Mutations in a minibinder against a Gfo/Idh/MocA family oxidoreductase

The starting design is an 88-residue minibinder with four helices and a short strand near its C-terminus. It has no reliably predicted position on its target, a Gfo/Idh/MocA family oxidoreductase from Bacillota.

Target sequence, possibly a single domain of the protein: MKLGIIGAGMIVHDFLTFASEIPNLDLQAICATIAEKEVIEHLADSNNINKTYTDFKEFLLDEDVDTVYVAVPNHLHFQFSKDSLNAGKHVICEKPFTSNLREAKELFELAESKHLFYQMSKK

Starting binder: RERERERERQMFRDMFRLIFYFMKRKNERHGLFKSLDGIEYKDFESFMNETEGLSNEEFIEAFLDFLGISLDDFLDFLGNNFVIEPPF

Modelled complex:
Amino acid sequence: MKLGIIGAGMIVHDFLTFASEIPNLDLQAICATIAEKEVIEHLADSNNINKTYTDFKEFLLDEDVDTVYVAVPNHLHFQFSKDSLNAGKHVICEKPFTSNLREAKELFELAESKHLFYQMSKK
Amino acid sequence: RERERERERQMFRDMFRLIFYFMKRKNERHGLFKSLDGIEYKDFESFMNETEGLSNEEFIEAFLDFLGISLDDFLDFLGNNFVIEPPF
């Protein structure tokens, strides 16, 4: 799995404390705002992340990233997840407490249309 | 075509590996699943190696059995902690 991270907050710092223990997980890129540039450069150096981006569109064009971890504030989860799916990336996003059902349904329909993430429930 | 199906199967396994590490981390912080308390990362990686030949359907059944949790509890965890494709 070639993972790209969106965000530079505490959720990302926590994830990086155990990410190196995960086999077959390659930390290819981290993307955040221009104001967070120094933070993500430090995180990348400390955690052997190959690339840093401050432009989300450039981040999504990176062919070495196949999966995106969306770790941004709650109100941005939907848009970043949607744009990542449209760019042909698998998406993992920690669910905010107040997820919108309509937005979740739209992301599900998009993921199905792109064959990027399958619901595995069997009955 | 077979290479594409094998790549998809490996991605599916890698997604579940990542999910397990998140589950184990959250369980250490919040005590969500008693059955996970005795499962170490090395035990899980041995399970992953032993199940490499399984289909996605067979793998899910083995995964839940290994964790000692029900499908409903697993789906509740995913729905409460991740944005994932809703069931049918």
């Amino acid at each position: 799995m070639k993972l790209g991270i969106i965000g530079a907050g505490m959720i990302v710092h926590d994830f990086l404390t155990f990410a190196s223990e995960i086999p077959n997980l390659d930390l290819q890129a981290i993307c955040a705002t221009i104001a967070e540039k120094e933070v993500i450069e430090h995180l990348a150096d400390s955690n052997n992340i190959n690339k840093t981006y401050t432009d989300f569109k450039e981040f999504l064009l990176d062919e070495d990233v196949d999966t995106v971890y969306v770790a941004v504030p709650n109100h941005l989860h939907f848009q970043f997840s949607k744009d990542s799916l449209n760019a042909g990336k698998h998406v993992i996003c920690e669910k905010p407490f107040t997820s919108n059902l309509r937005e979740a349904k739209e992301l599900f329909e998009l993921a199905e249309s792109k064959h990027l993430f399958y619901q595995m429930s069997k009955k | 075509r077979e290479r594409e199906r094998e790549r998809e199967r490996q991605m599916f396994r890698d997604m579940f590996r990542l999910i397990f590490y998140f589950m184990k981390r959250k369980n250490e912080r919040h005590g969500l699943f008693k059955s996970l308390d005795g499962i170490e990362y090395k035990d899980f990686e041995s399970f992953m190696n032993e199940t490499e030949g399984l289909s996605n359907e067979e793998f899910i059944e083995a995964f839940l059995d290994f964790l000692g949790i029900s499908l409903d509890d697993f789906l509740d965890f995913l729905g409460n902690n991740f944005v994932i494709e809703p069931p049918f």

All structures and changes in binding described here come from computation, not measurement. Each candidate is made from the parent, the best design so far, and compared with it. Mutations are always in the binder.

Predicted engagement of the target intensifies with F12H+E85Y. The binder now settles into a defined pose, although H12 in helix 1 has no steady partner and Y85 in the strand only grazes target F108. These contacts do not explain the gain. The candidate becomes the parent.

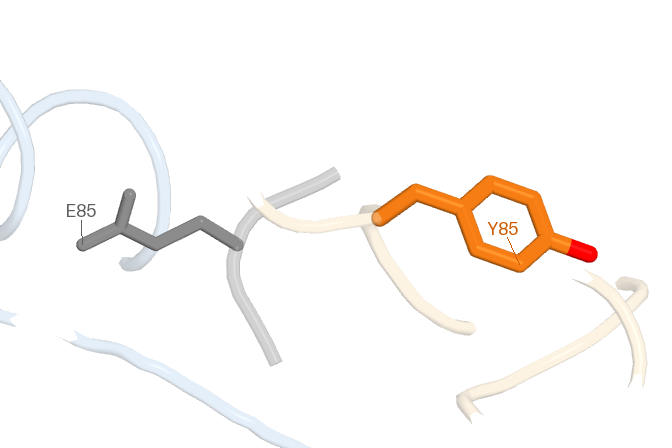
E85Y, with the old side chain in gray overlaid on the new pose and the new one in orange; target residues, otherwise blue, are too distant to be drawn. Dashes in these pictures mark polar contacts in a single prediction; only those that persist from model to model count as bonds in the text.

With E45D+V83F+P86G, the binder likely ranks alongside the parent, which is kept. The pose shifts, F83 forms a backbone hydrogen bond with target C93, and binder Y21 bonds to the backbone of target E21. However, D45 loosens its contact with target P23, and binder positions 16 and 86 leave target F117. The gains and losses may cancel.

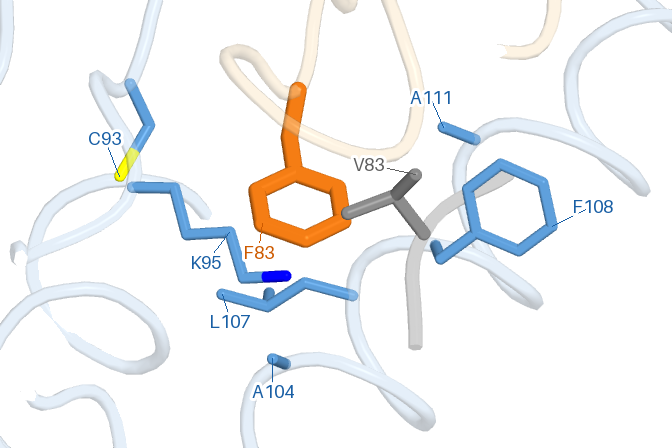
V83F, overlaid in the new pose, near target C93, K95, L107 and F108.

The F16Y+E45F+L78P+Y85E change leaves predicted affinity about the same, so the parent stays. In a shifted pose, E85 meets target H90 and S113, and binder D76 forms a salt bridge with target K95. Packing on target I22, P23 and F117 fades, while position 78 still has no stable contact. At this stage, tyrosine 85 appears dispensable if other contacts compensate.

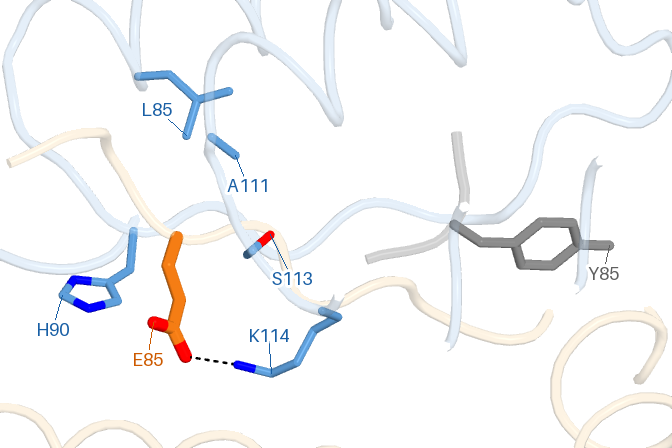
Y85E, overlaid in the new pose, near target L85, H90, S113 and K114.

The next candidate is R25K+E45K+N80V. It is predicted to bind more weakly than the parent and has no dependable pose. In the parent, R25 forms a salt bridge with target D14, hydrogen-bonds to target T17 and rests on target F18, while E45 lies against target P23. Lysine keeps arginine's charge but lacks its flat, branched tip, which may matter here, though the other mutations could share the blame.

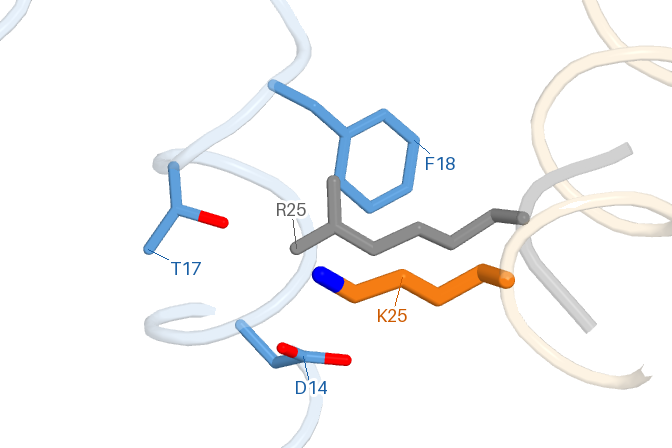
R25K beside target D14, T17 and F18.

Modelled engagement by the R25H+P86L+P87N variant intensifies greatly. H25 retains contact with target D14 and F18, with a hydrogen bond replacing the salt bridge. Position 86 moves from target F117 to H90 and L116. Where proline had no steady contact, N87 hydrogen-bonds to the backbone of target L85 and K89, and its own backbone bonds to target H90. Replacing prolines frees backbone amides and relaxes the chain, plausibly helping the adjacent strand, which now pairs with target V91 and C93. All three mutations carry forward.

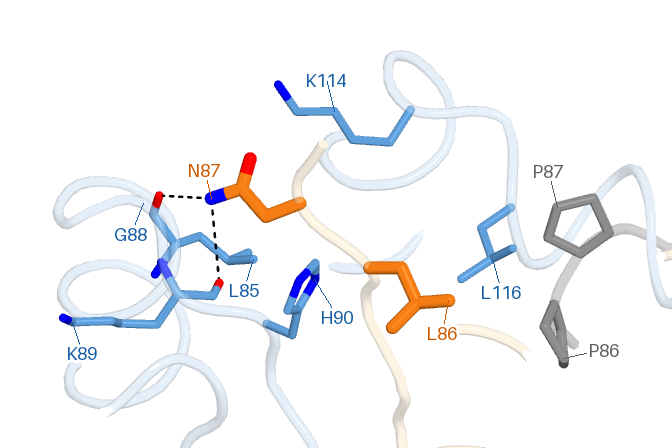
P86L and P87N, overlaid in the new pose, with target L85, K89, H90 and L116.

With V83R+Y85I+L86Q, the binder likely ranks far below the parent. Backbone pairing with target V91 and C93 survives, but the packing around it thins. R83 loses target K95, I85 no longer packs against target V91 and A111, and Q86 merely brushes target H90 and L116. Helix 1 also loses contacts with target M1. Strand pairing seems to need support from well-fitted side chains.

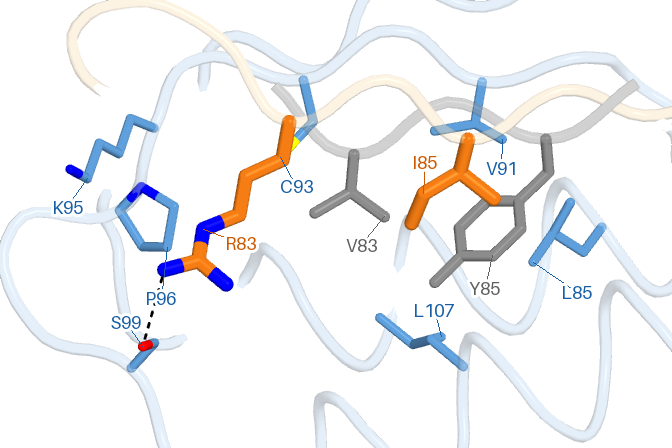
Y85I and V83R with target L85, V91, C93 and K95.

The F16L+F22Y+H25M+Y41K change decreases predicted affinity. The parent's F22 nestles among target F15, F18, Y69 and I92. Y22 keeps only F18 of that group and hydrogen-bonds to target E94, suggesting that a hydroxyl draws the ring away from its nonpolar seat. M25 loses the hydrogen bond to target D14, and L16 trades target M120 for F117. A new salt bridge from K41 to target E21 does not rescue the set.

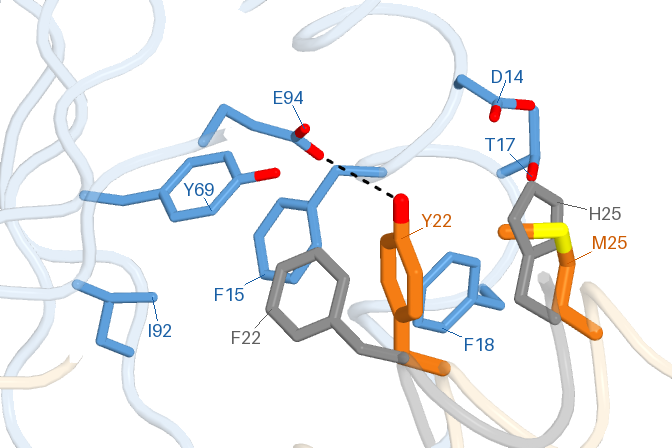
F22Y and H25M with target D14, F15, F18, Y69, I92 and E94.

Next comes D14E+K26R+V83T, which is predicted to bind more strongly than the parent. R26 forms a salt bridge with target E94, which lysine scarcely reached. T83 keeps the backbone pairing with target C93 and adds a hydrogen bond to target K95; threonine offers valine's strand-friendly branching together with a hydroxyl. E14 still lies against target M1 but no longer bonds to its backbone. The new polar contacts probably outweigh this loss and those of hydrogen bonds from binder Y21 and G79. This is the new parent.

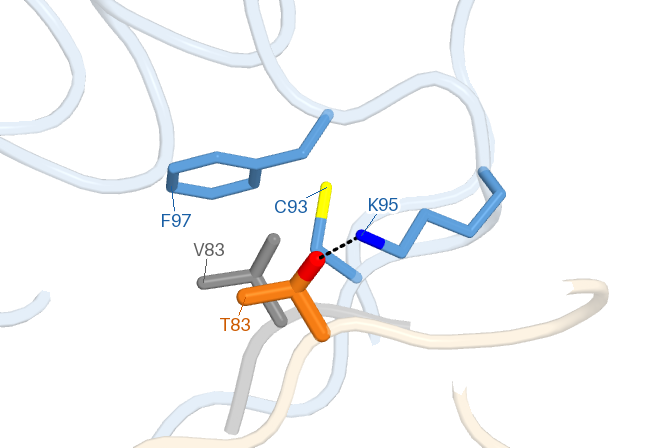
V83T with target C93, K95 and F97.

Computed engagement by the E14N+R17M+L75Y+L78K variant wanes sharply. N14 and M17 keep the packing partners of the residues they replace, and Y75 and K78 both gain contact with target F117, so the local contacts do not explain the drop. The losses lie elsewhere, as binder L18, Y41 and E45 come away from target M1, E21 and P23, respectively.

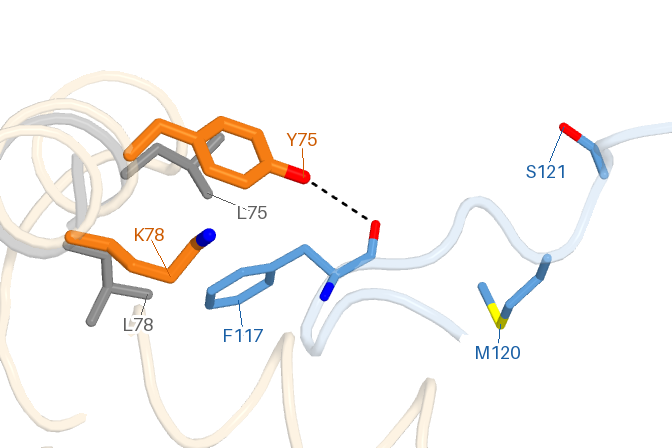
L75Y and L78K with target F117, M120 and S121.

With Y21R+F22K+T83W+L86Q, the binder likely ranks far below the parent, and its placement becomes uncertain. The parent's Y21 and F22 cover a largely nonpolar patch that includes target F15, F18, I22 and I92, where burying positive charges would probably be costly. The set also removes the threonine that bonds to target K95 and the leucine that rests on target H90, so no single cause is established.

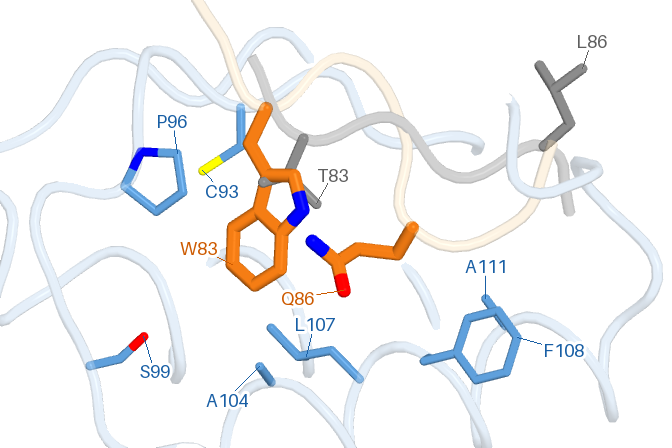
T83W and L86Q, with target C93, P96, L107 and F108 in view.

The E40T+L64F+I84V change lowers expected affinity. Positions 40 and 64 have no lasting target contact before or after. I84 reaches both I92 and F117 of the target, whereas the shorter valine reaches only I92. That lost packing may matter in this parent, but the other mutations could also act through the binder's own fold.

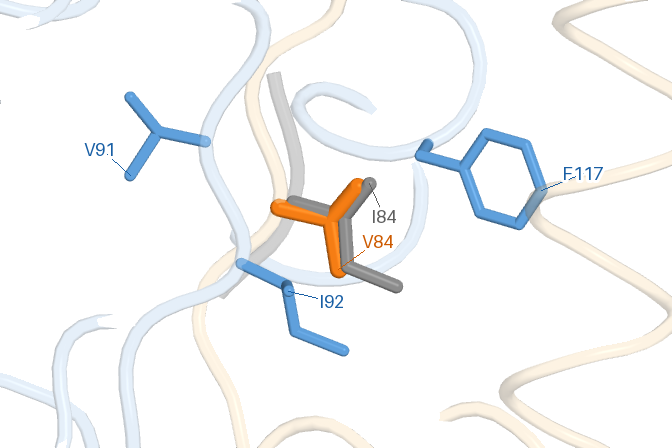
I84V with target V91, I92 and F117.

The candidate E14I+F16H+F22M+R29G is predicted to bind far more weakly than the parent, with no settled pose. It removes the salt bridge from R29 to target D14 and the aromatic ring at position 22, and alters the residues lying against target M1 and L116. Glycine also tends to destabilize helices, so helix 1 may lose both contacts and shape.

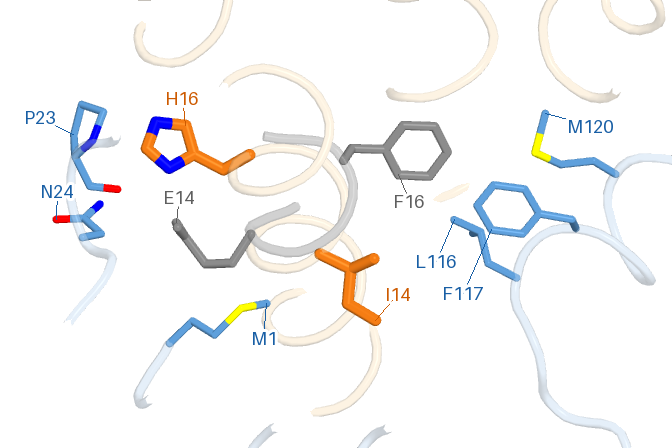
E14I and F16H, laid onto the parent's pose, near target M1, P23, L116 and F117.

Predicted engagement wanes with M15F+L18M+I19V. The parent's M15 lies against target M1 and I92, but phenylalanine there only skims M1. M18 gives up target I92 while reaching target I22 and L25, and position 19 stays out of contact. Binder E14 also leaves target M1. Poorer coverage of target M1 and I92 is a plausible cause.

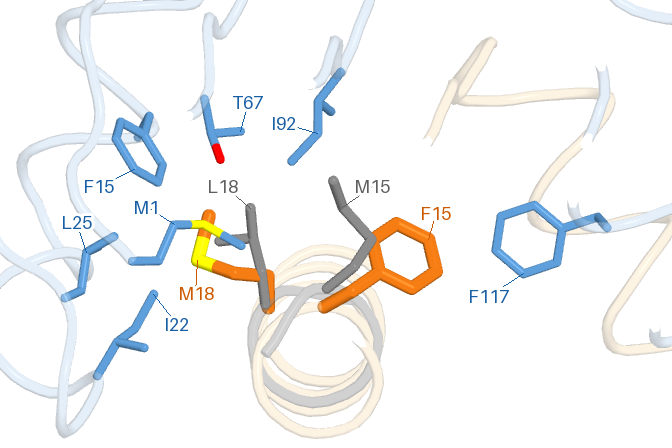
L18M and M15F with target M1, F15, I22, L25 and I92.

With H12F+L75E+G79D+I84V, the binder likely ranks above the parent. F12, the starting residue restored, packs against target Q119. V84 again loses target F117, but this time E75 and D79 lie against that ring. The backbones of binder V84 and L86 also gain hydrogen bonds with target L116 and K114, so the strand and its tail now pair with a second target segment. I84V was part of a weaker candidate earlier, which suggests that its accompanying mutations matter. All four are carried forward.

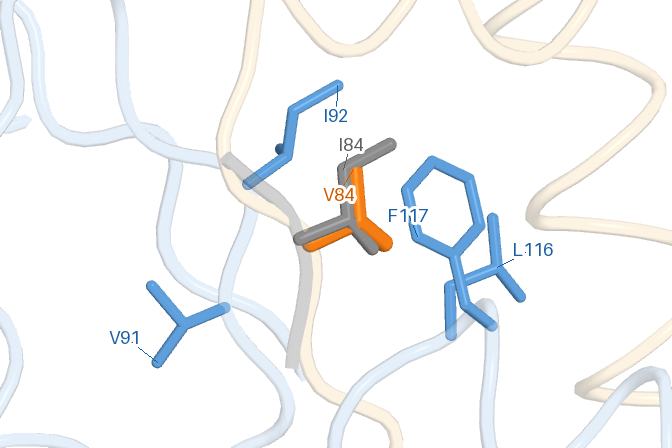
I84V with target V91, I92, L116 and F117.

The M15F+R26Q+D79N change greatly decreases predicted affinity. Neutral Q26 loses the salt bridge to target E94, N79 and E75 slip from target F117, and V84 loses its backbone bond with target L116. Phenylalanine 15 now packs broadly, against target M1, T67, H90 and I92, yet binder F22 loses I92. The added ring may disturb its neighbors, although its effect cannot be separated from that of the lost charges.

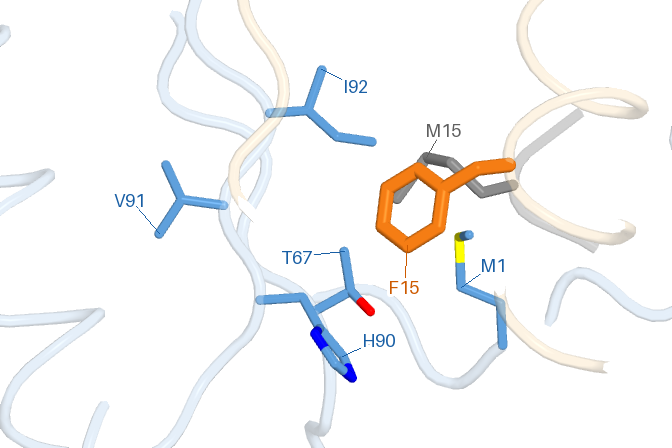
M15F with target M1, T67, H90 and I92.

Next is M15S+H25K+R26Y+E45W. This binder is expected to bind far more weakly than the parent and cannot be placed with confidence. Serine is probably too small and polar to replace methionine against target M1 and I92. The histidine that bonds to target D14, the arginine paired with target E94 and the glutamate beside target P23 are all replaced too, and any of these could contribute.

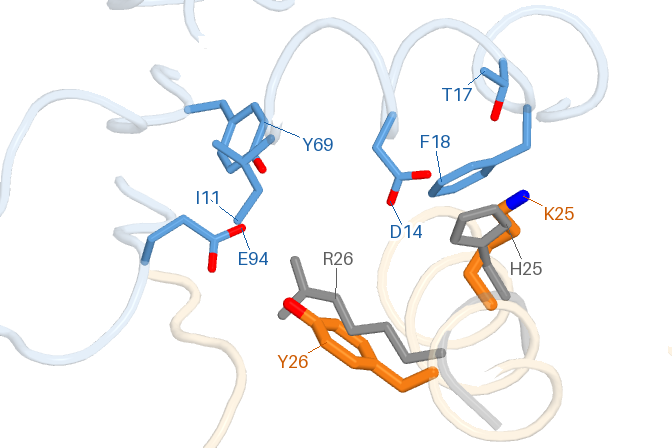
H25K and R26Y, laid onto the parent's pose, near target D14, F18, Y69 and E94.

Modelled engagement by the N81E+V84T variant falls steeply. E81 loses the backbone hydrogen bond with target K95, and T84 loses the one with target L116 while still touching target I92. Packing by binder F12, L18 and E75 also recedes. Threonine is close to valine in shape, but its hydroxyl may be poorly suited to these nonpolar neighbors. E81 may also be disfavored by the like charge of nearby target E94.

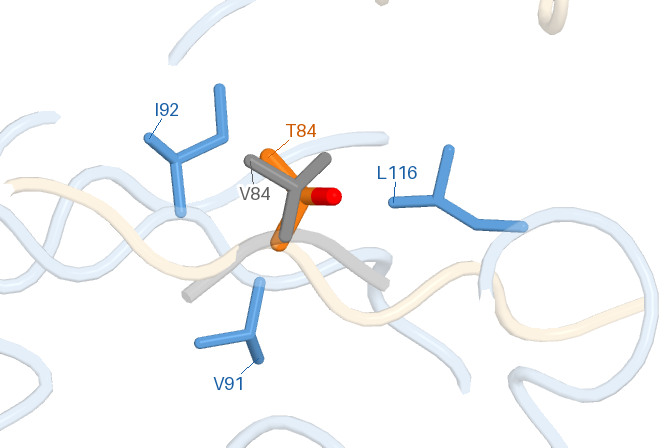
V84T with target V91, I92 and L116.

With M15R+F16D+R17W, the binder likely ranks far below the parent, and no reliable pose remains. In the parent, M15 covers target M1 and I92, F16 meets target M120, and R17 lies along target I22 and P23. Putting charges on the first two nonpolar sites and a bulky ring on the third probably spoils the fit of helix 1.

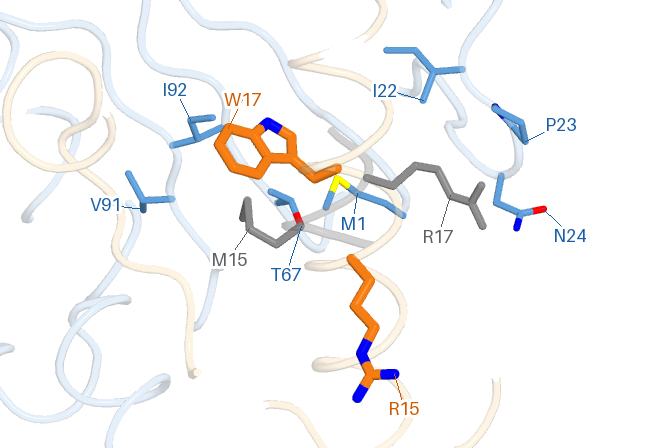
R17W and M15R, laid onto the parent's pose, near target M1, I22, P23 and I92.

The best design overall is the candidate made by H12F+L75E+G79D+I84V. It has a confidently modelled interface and is predicted to bind far better than the start, from which it differs by D14E+R25H+K26R+L75E+G79D+V83T+I84V+E85Y+P86L+P87N.

Final binder: RERERERERQMFREMFRLIFYFMKHRNERHGLFKSLDGIEYKDFESFMNETEGLSNEEFIEAFLDFLGISLDDFEDFLDNNFTVYLNF

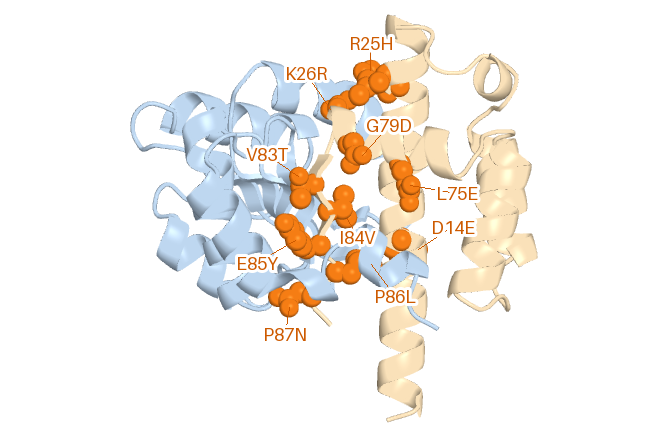
The final complex, with the target in pale blue, the binder in pale orange and side chains that differ from the start as orange spheres.

The predictions favor a binder that combines a nonpolar helical face with a paired strand, although preferences at single positions are inferences because every mutation is tested in company. On helix 1, they favor M15, L18 and the aromatic Y21 and F22 over the patch formed by target M1, F15, F18, I22 and I92, with F16 against target M120. At the polar rim, they favor H25 and R29 facing target D14, and R26 facing target E94. On helix 4, E75, L78 and D79 cover target F117.

Along the strand and its flanks, the predictions favor backbone pairing with target V91, C93 and K95, and also with target K114 and L116. The preferred binder side chains are asparagine at 81, threonine at 83, a branched nonpolar residue at 84, tyrosine at 85, leucine at 86 and a hydrogen-bonding asparagine at 87. They disfavor proline at 86 and 87, polar replacements at 84 and 86, lysine at 25, replacing M15 or F22, and new charges on the nonpolar face of helix 1.